The target was an ASCH domain-containing protein from Actinomycetes, possibly a single domain of the full protein. Its site comprised a largely nonpolar helix, the loop following it, and a neighboring, more polar stretch of helix and loop.

Target sequence: MWPRIGALRTLALGTPGELRATLNTLVLAGVKTATAGRLAEYAEEGEELEQVGERLVLVDDNDALAGVVEITGVEVVRFGDVPWEFARAEGEGDRSIEEWRAGHSAYWARLGTPVDDDTPIVCLRLRLVSGGEGGVASGDLGT

Starting design, a 63-residue minibinder: MLRLFDPEEMVAMSLDEFARRIQEAARERGGSFSAEELENGSLREALERAYRAMKREAAALLQ

Predicted structure:
Amino acid sequence: MWPRIGALRTLALGTPGELRATLNTLVLAGVKTATAGRLAEYAEEGEELEQVGERLVLVDDNDALAGVVEITGVEVVRFGDVPWEFARAEGEGDRSIEEWRAGHSAYWARLGTPVDDDTPIVCLRLRLVSGGEGGVASGDLGT
Amino acid sequence: MLRLFDPEEMVAMSLDEFARRIQEAARERGGSFSAEELENGSLREALERAYRAMKREAAALLQ
Repeated sequence: MWPRIGALRTLALGTPGELRATLNTLVLAGVKTATAGRLAEYAEEGEELEQVGERLVLVDDNDALAGVVEITGVEVVRFGDVPWEFARAEGEGDRSIEEWRAGHSAYWARLGTPVDDDTPIVCLRLRLVSGGEGGVASGDLGT
Repeated sequence: MLRLFDPEEMVAMSLDEFARRIQEAARERGGSFSAEELENGSLREALERAYRAMKREAAALLQ
């Protein structure tokens, strides 16, 4: 099961280190408003899908609060059917759905959990609710 | 795997230009952050870390 902070599930983006820090920065800056995960991971972790309106704690490598996000969309689609509009919302700089697929396929292969076009993908949309440090007005960053 | 900027562009980019380009990308998605948030907060530190990581990765891709 994924860790909780208080009553909220945590959201750990990418792999620890520079990738996670960079992806967290894109969420905090309001550039990244979507994230994709393998449906199989939910079963492996004993977790149910997120629900629209659910808040998650975005975490850093120390499992410390980096921000709070709210889920604004949840869909499960085949990897080969992920639409370009979703890939654009991920805000990771892909210039086409083909680039997005190539990058994500390579990512999951490196983790030892390769995907193909038929693999079910959880497509989450989200917005920043608050940043992790005092003094930042997170409500204006991604809405 | 991040492809926000072409590697040649990224290697030549200053931190200030990087922050401006990120702010512009956020605005296109209906968000933005103020110059004050950029200059005096945890967002500044996060942007600096992302900048350094992406610049390093871009340099490696050009080898």

All structures and effects on binding described here were computed, not measured.

In the starting model, the binder's N-terminal loop lay between the target helix spanning Glu18 to Ala29 and the target loop around Glu92. Binder helix 2 covered target Gly30 and Val31, while helix 4 ran along the target helix. Each mutant was made from, and compared with, the best design so far, called the template. Mutations always refer to the binder.

Asp6Asn/Gly31Leu/Ala53Leu changed an aspartate salt-bridged to target Arg95, a loop glycine with no steady partner, and a helix 4 alanine resting on target Glu18. The mutant ranked lower than the starting design and could not be placed reliably on the target. Losing either the charge pair or the glycine's flexibility may have hurt, but the effects could not be separated.

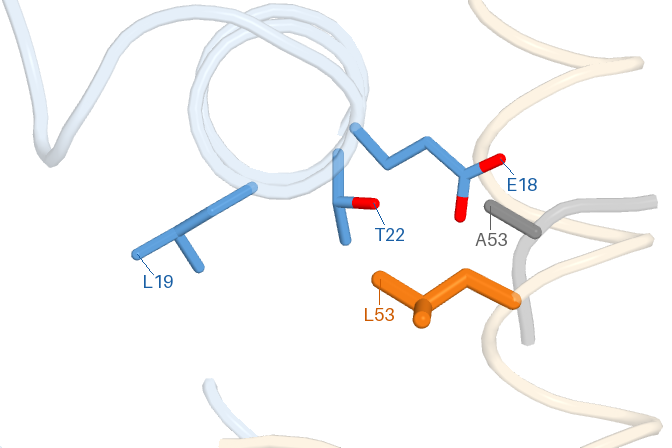
Ala53Leu is shown near target Glu18, Leu19 and Thr22, with the old side chain gray, the new one orange and target residues blue. Each close-up shows one of several predicted models, with close polar atoms joined by dashes; the discussion ignores those that don't recur across predictions.

Gly31Tyr altered only that noncontacting glycine. It was predicted to destabilize the complex, and the binding mode again became uncertain. Glycine allows backbone angles that other residues resist, so the loop after helix 2 may have needed it to turn.

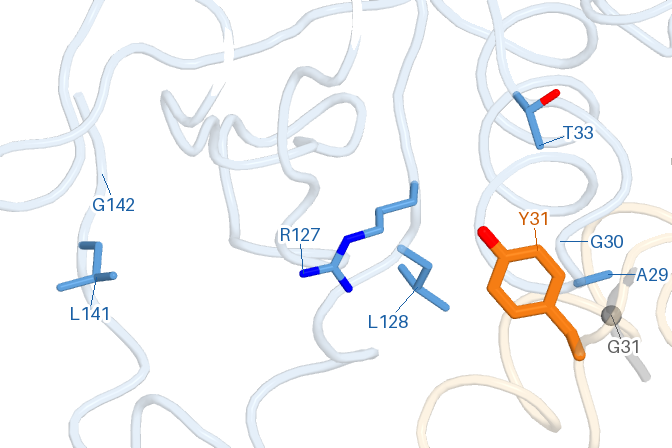
Gly31Tyr is shown with target residues including Ala29, Gly30 and Thr33.

Leu2Ile reshaped an N-terminal side chain lying against target Leu19, Thr22, Leu23 and Glu92. This mutant ranked higher and became the template. Ile2 kept those partners and added target Leu26, although binder Leu4 lost target Leu26 and Gly93, and binder Met54 lost target Thr22. Branching nearer the backbone probably suited this leucine-rich patch.

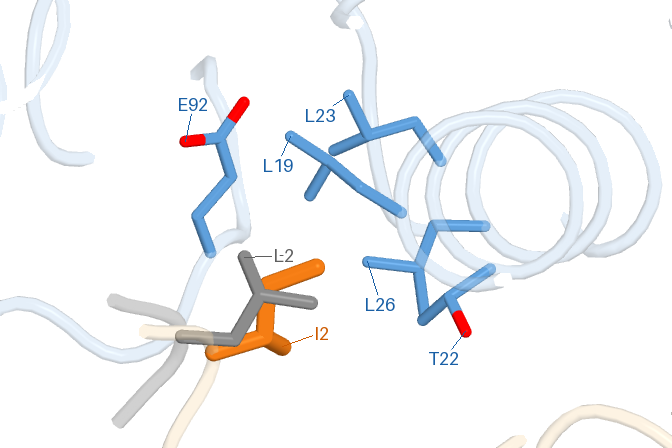
Leu2Ile is shown among target Leu19, Thr22, Leu23, Leu26 and Glu92.

Asp6Pro/Phe33Ile replaced two loop residues: the aspartate, which had no steady contact in this template, and a phenylalanine touching target Ala29. The ranking hardly moved, and neither mutation was kept. Pro6 grazed target Arg95, Ile33 still met target Ala29, and binder Ile2 lost target Leu26. Neither original side chain appeared essential here.

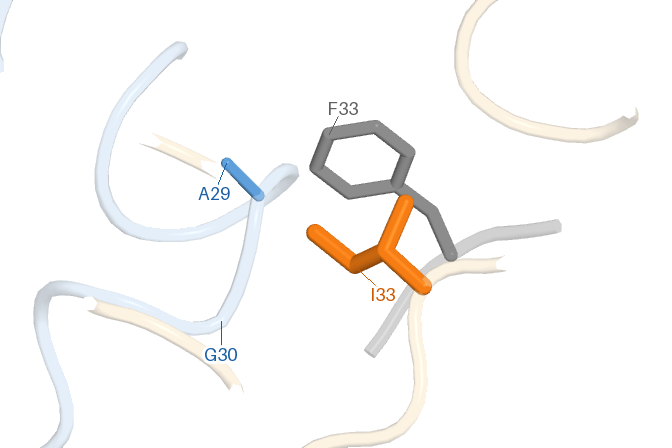
Phe33Ile is shown beside target Ala29 and Gly30.

Arg29His/Ala53Phe changed a helix 2 arginine leaning on target Val31 and an alanine that now only brushed target Glu18 and Thr22. The pair was predicted to stabilize the complex greatly and was carried forward. His29 stayed on Val31, while Phe53 spread over target Glu18, Leu19 and Thr22. Binder Leu4 and Met54 regained target Leu26 and Thr22, respectively, and binder Ile2 lost target Glu92. The phenyl ring plausibly filled space that alanine left empty, though this mutant alone could not assign the credit.

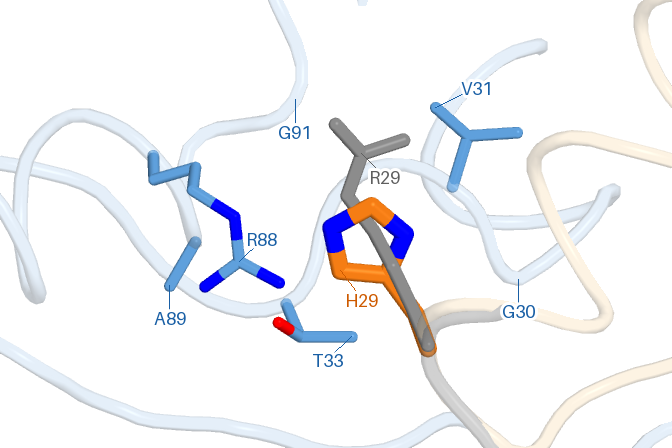
Arg29His is shown with target residues including Val31 and Arg88.

Arg3Val altered a loop residue whose backbone was hydrogen-bonded to the backbone of target Glu92. It ranked far lower, with no dependable placement of the binder. Although that bond did not involve the side chain, valine may have changed the loop's shape, or removed a helpful positive charge near the glutamate.

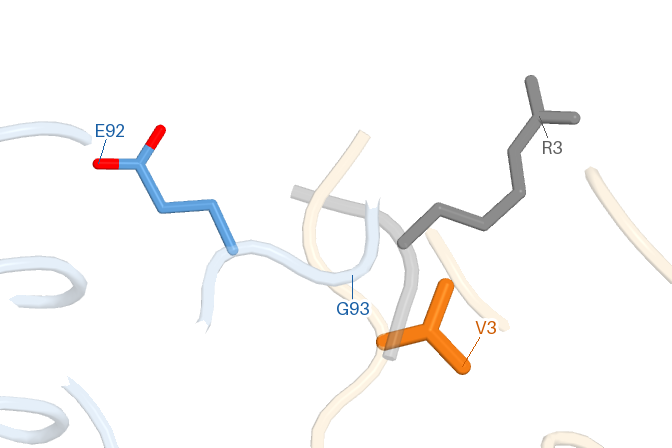
Arg3Val is shown next to target Glu92 and Gly93.

Phe5Tyr added a hydroxyl to a loop residue that made no lasting contact with the target. A large destabilization was predicted. Tyr5 just reached target Arg95, and neighboring Leu4 came off target Leu26. The phenylalanine may have positioned the loop from within the binder, a role that a more polar ring could upset.

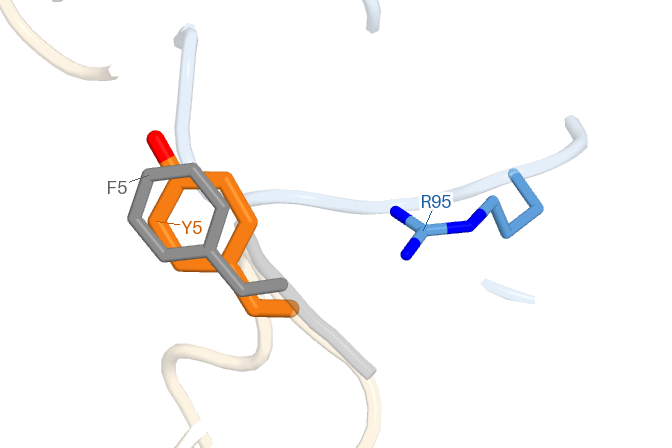
Phe5Tyr is shown with target Arg95.

Leu4Thr replaced the leucine bridging target Leu26, Glu92 and Gly93. The mutant fell far below the template and gave no trustworthy model of the complex. Threonine was probably too short and polar to span the target's helix and loop.

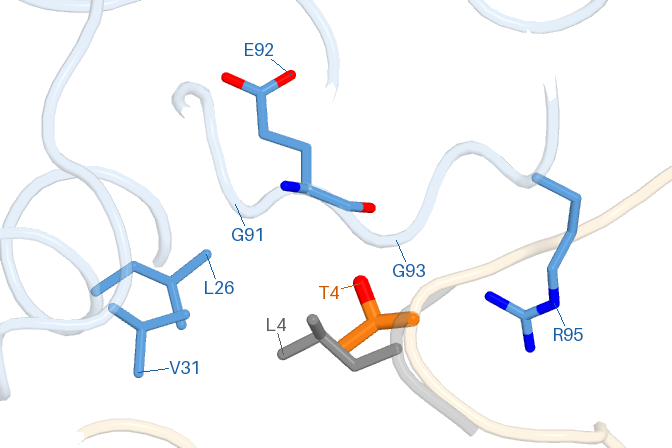
Leu4Thr is overlaid on the template's pose, near target Leu26, Val31, Glu92 and Gly93.

His29Gln exchanged the histidine lying on target Val31 for a flexible amide. It ranked higher and became the template. Gln29 retained that packing and formed hydrogen bonds to the backbone of target Val31 and Arg88. Arginine had made these bonds in the starting design but lost them after Leu2Ile, so glutamine may have offered a better length and geometry for them.

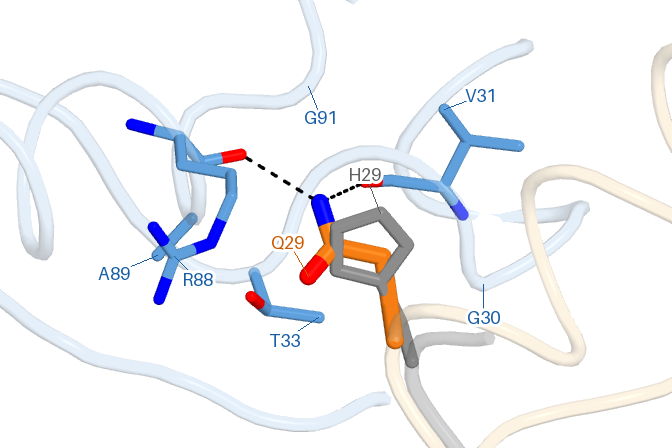
His29Gln is shown with target Val31, Arg88 and their neighbors.

Ser42Pro changed a helix 4 residue with no regular target partner. The mutation was predicted to destabilize the complex and was dropped. Pro42 also made no steady contact, while binder Arg3, Ala50 and Phe53 picked up target Gly93, Thr22 and Leu19, respectively. These added contacts did not explain the decline.

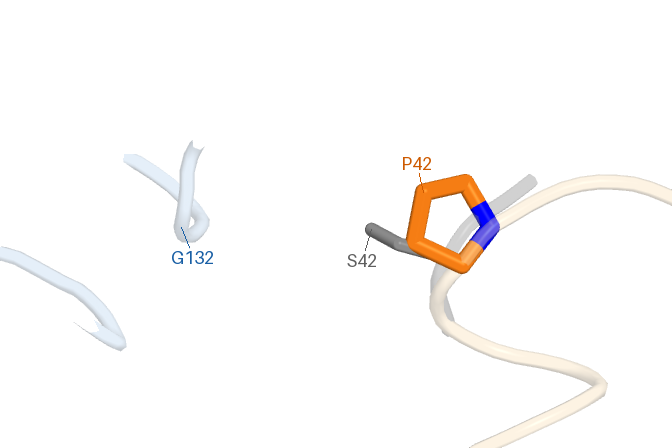
Ser42Pro is shown with target Gly132.

Phe33Ile/Phe53Ala removed two rings, the first on target Ala29 and the second on target Glu18 and Thr22. The mutant ranked lower. Ile33 held on to Ala29, but Ala53 scarcely reached its partners. Binder Leu4 also lost target Leu26 and Gly93, and binder Arg49 lost target Ala21. Since Phe33Ile had been tolerated in another pairing, the missing bulk at position 53 was the likelier cause.

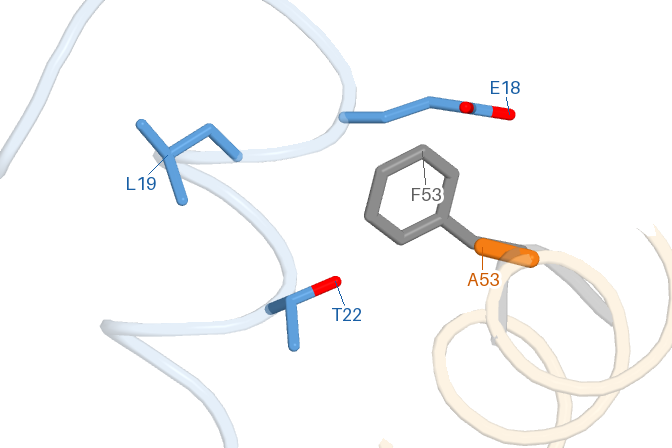
Phe53Ala is shown opposite target Glu18, Leu19 and Thr22.

Ala25Leu enlarged a helix 2 residue in contact with target Val31. Predicted stability was essentially unchanged, and alanine stayed. Leu25 found no additional partner, while binder Leu4 lost target Leu26 and Gly93 and binder Met54 lost target Thr22. Extra bulk apparently had little to offer here.

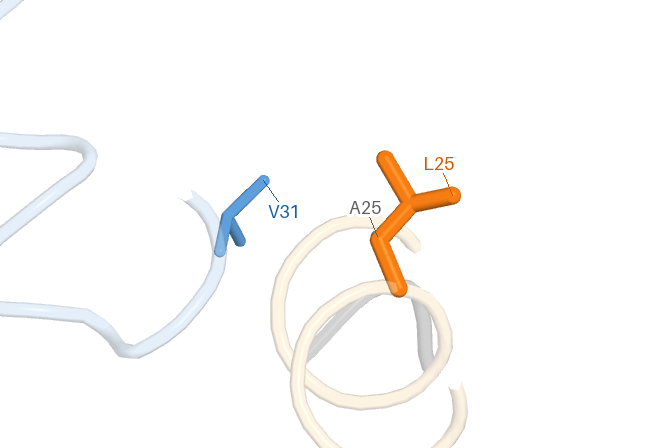
Ala25Leu is shown beside target Val31.

Leu4Phe/Ile22Val/Ala46Ser changed the leucine on target Leu26, Glu92 and Gly93, a helix 2 isoleucine skimming target Leu26, Ala29 and Val31, and a helix 4 alanine that met target Thr25 through packing and a backbone hydrogen bond. It ranked far lower. Phe4 lay on target Val31 and Gly91 instead, Val22 no longer reached Leu26, and Ser46 preserved both interactions with Thr25. Binder Ile2 also left Leu26, and target Thr22 traded binder Met54 for Ala50. Uncovering target Leu26 was a plausible cause, though no single mutation could be blamed.

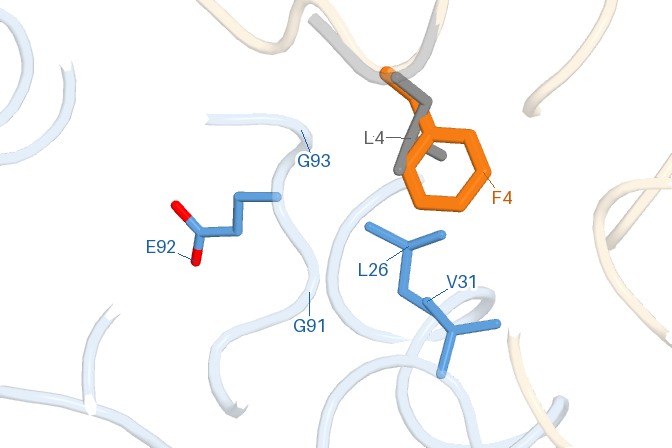
Leu4Phe is shown among target Leu26, Val31, Gly91, Glu92 and Gly93.

Phe33Lys put a charged side chain in place of the ring on target Ala29. The mutant ranked about level with the template and was not adopted. Lys33 made no persistent contact, and binder Leu4 lost target Gly93, suggesting that the ring's packing had contributed little.

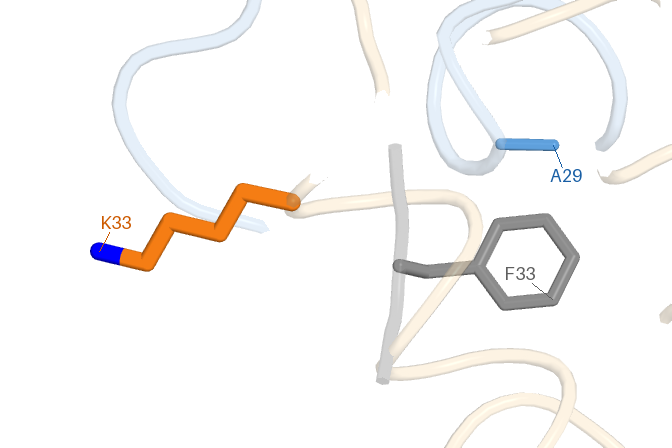
Phe33Lys is shown near target Ala29.

Phe33Ile/Ser42Pro/Ala50Leu replaced that same ring on target Ala29, the noncontacting serine, and a helix 4 alanine against target Thr25. Together they were predicted to stabilize the complex, and all three entered the template. Ile33 kept Ala29, Pro42 remained without a partner, and Leu50 covered target Thr22 as well as Thr25. The binder shifted: its Ile2 exchanged target Leu26 for Glu92, its Arg3 lost the backbone bond to Glu92, and its Leu4 lost target Gly93. Fuller packing by Leu50 was the most direct explanation, since Ser42Pro alone had ranked lower and position 33 had seemed tolerant. However, Ala50Leu was never tried alone, and the mutations may have cooperated.

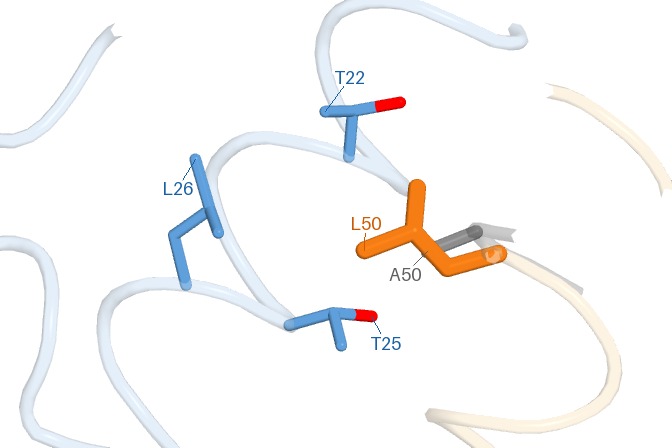
Ala50Leu is shown facing target Thr22, Thr25 and Leu26.

Ile2Ser/Phe5Leu/Leu43Phe altered the isoleucine on target Leu19, Thr22, Leu23 and Glu92, the loop phenylalanine without a target partner, and a helix 4 leucine on target Leu28 and Ala29. The ranking dropped steeply, and no convincing bound arrangement emerged. Serine would have covered the nonpolar patch poorly, but either of the other mutations could also have contributed.

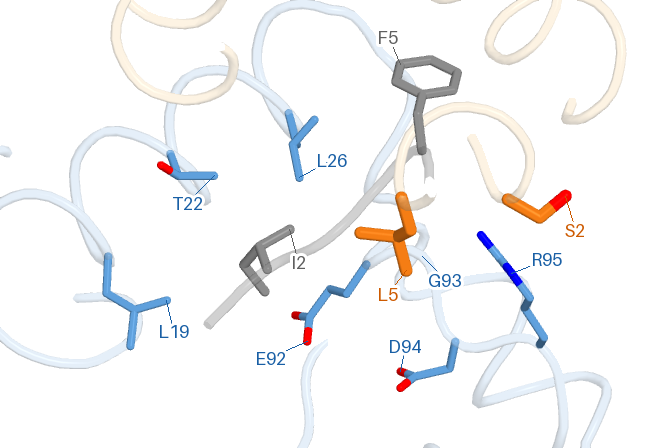
Ile2Ser and Phe5Leu are overlaid on the template's pose, with target residues including Leu19, Thr22, Glu92 and Arg95.

Glu37Tyr replaced a helix 3 glutamate that had no steady contact with the target. It ranked lower and was discarded. Tyr37 found no partner either, so the contacts offered no explanation.

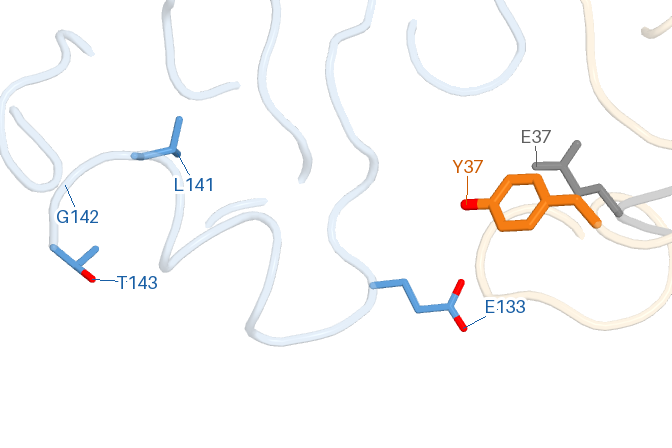
Glu37Tyr is shown with target Glu133, Leu141, Gly142 and Thr143.

Glu37Gln neutralized the same noncontacting glutamate while preserving its size. No appreciable change in stability was predicted, and the template stood. Gln37 likewise stayed off the target, suggesting that tyrosine's penalty came from its bulk or aromatic character more than from the lost charge.

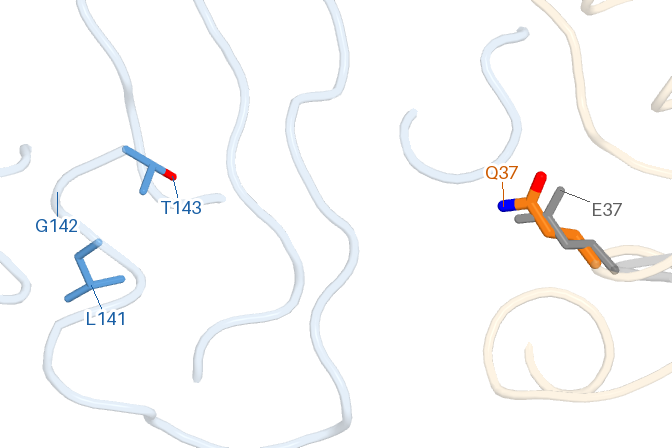
Glu37Gln is shown with target Leu141, Gly142 and Thr143.

The best design overall carried Leu2Ile/Arg29Gln/Phe33Ile/Ser42Pro/Ala50Leu/Ala53Phe. It ranked far higher than the starting design, and its interface was predicted with confidence.

Final sequence: MIRLFDPEEMVAMSLDEFARRIQEAAREQGGSISAEELENGPLREALERLYRFMKREAAALLQ

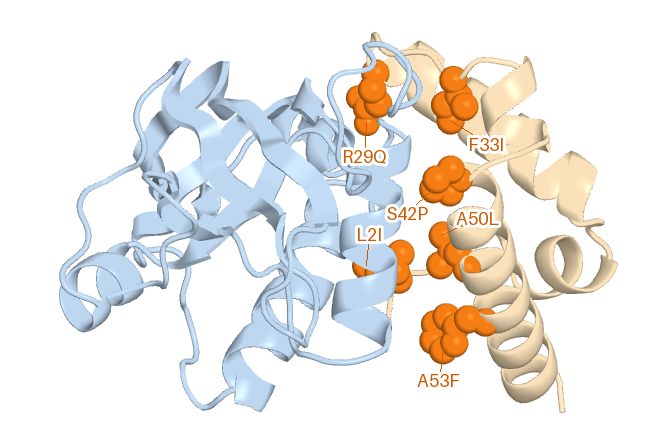
The final complex is shown with the target pale blue, the binder pale orange and side chains that differ from the start as orange spheres.

The predictions favored a binder that covered the target helix with nonpolar side chains from two directions. From the N-terminal loop, that meant isoleucine at position 2 against target Leu19, Thr22 and Leu23, and leucine at position 4 between target Leu26 and Glu92. From helix 4, it meant retaining Leu43 on target Leu28 and Ala29, with leucine at position 50 and phenylalanine at 53 along the stretch from target Glu18 to Thr25, although support for these came only from combined mutations. At binder position 29, the predictions preferred a glutamine able to hydrogen-bond to the backbone of target Val31 and Arg88. Alanine sufficed at binder position 25, and position 33 accepted varied side chains. The binder changes to avoid were small polar residues at position 4 and probably 2, valine at 3, tyrosine at 5 or 37, bulky replacements for Gly31, proline at 42 on its own, and possibly an aromatic ring at 4.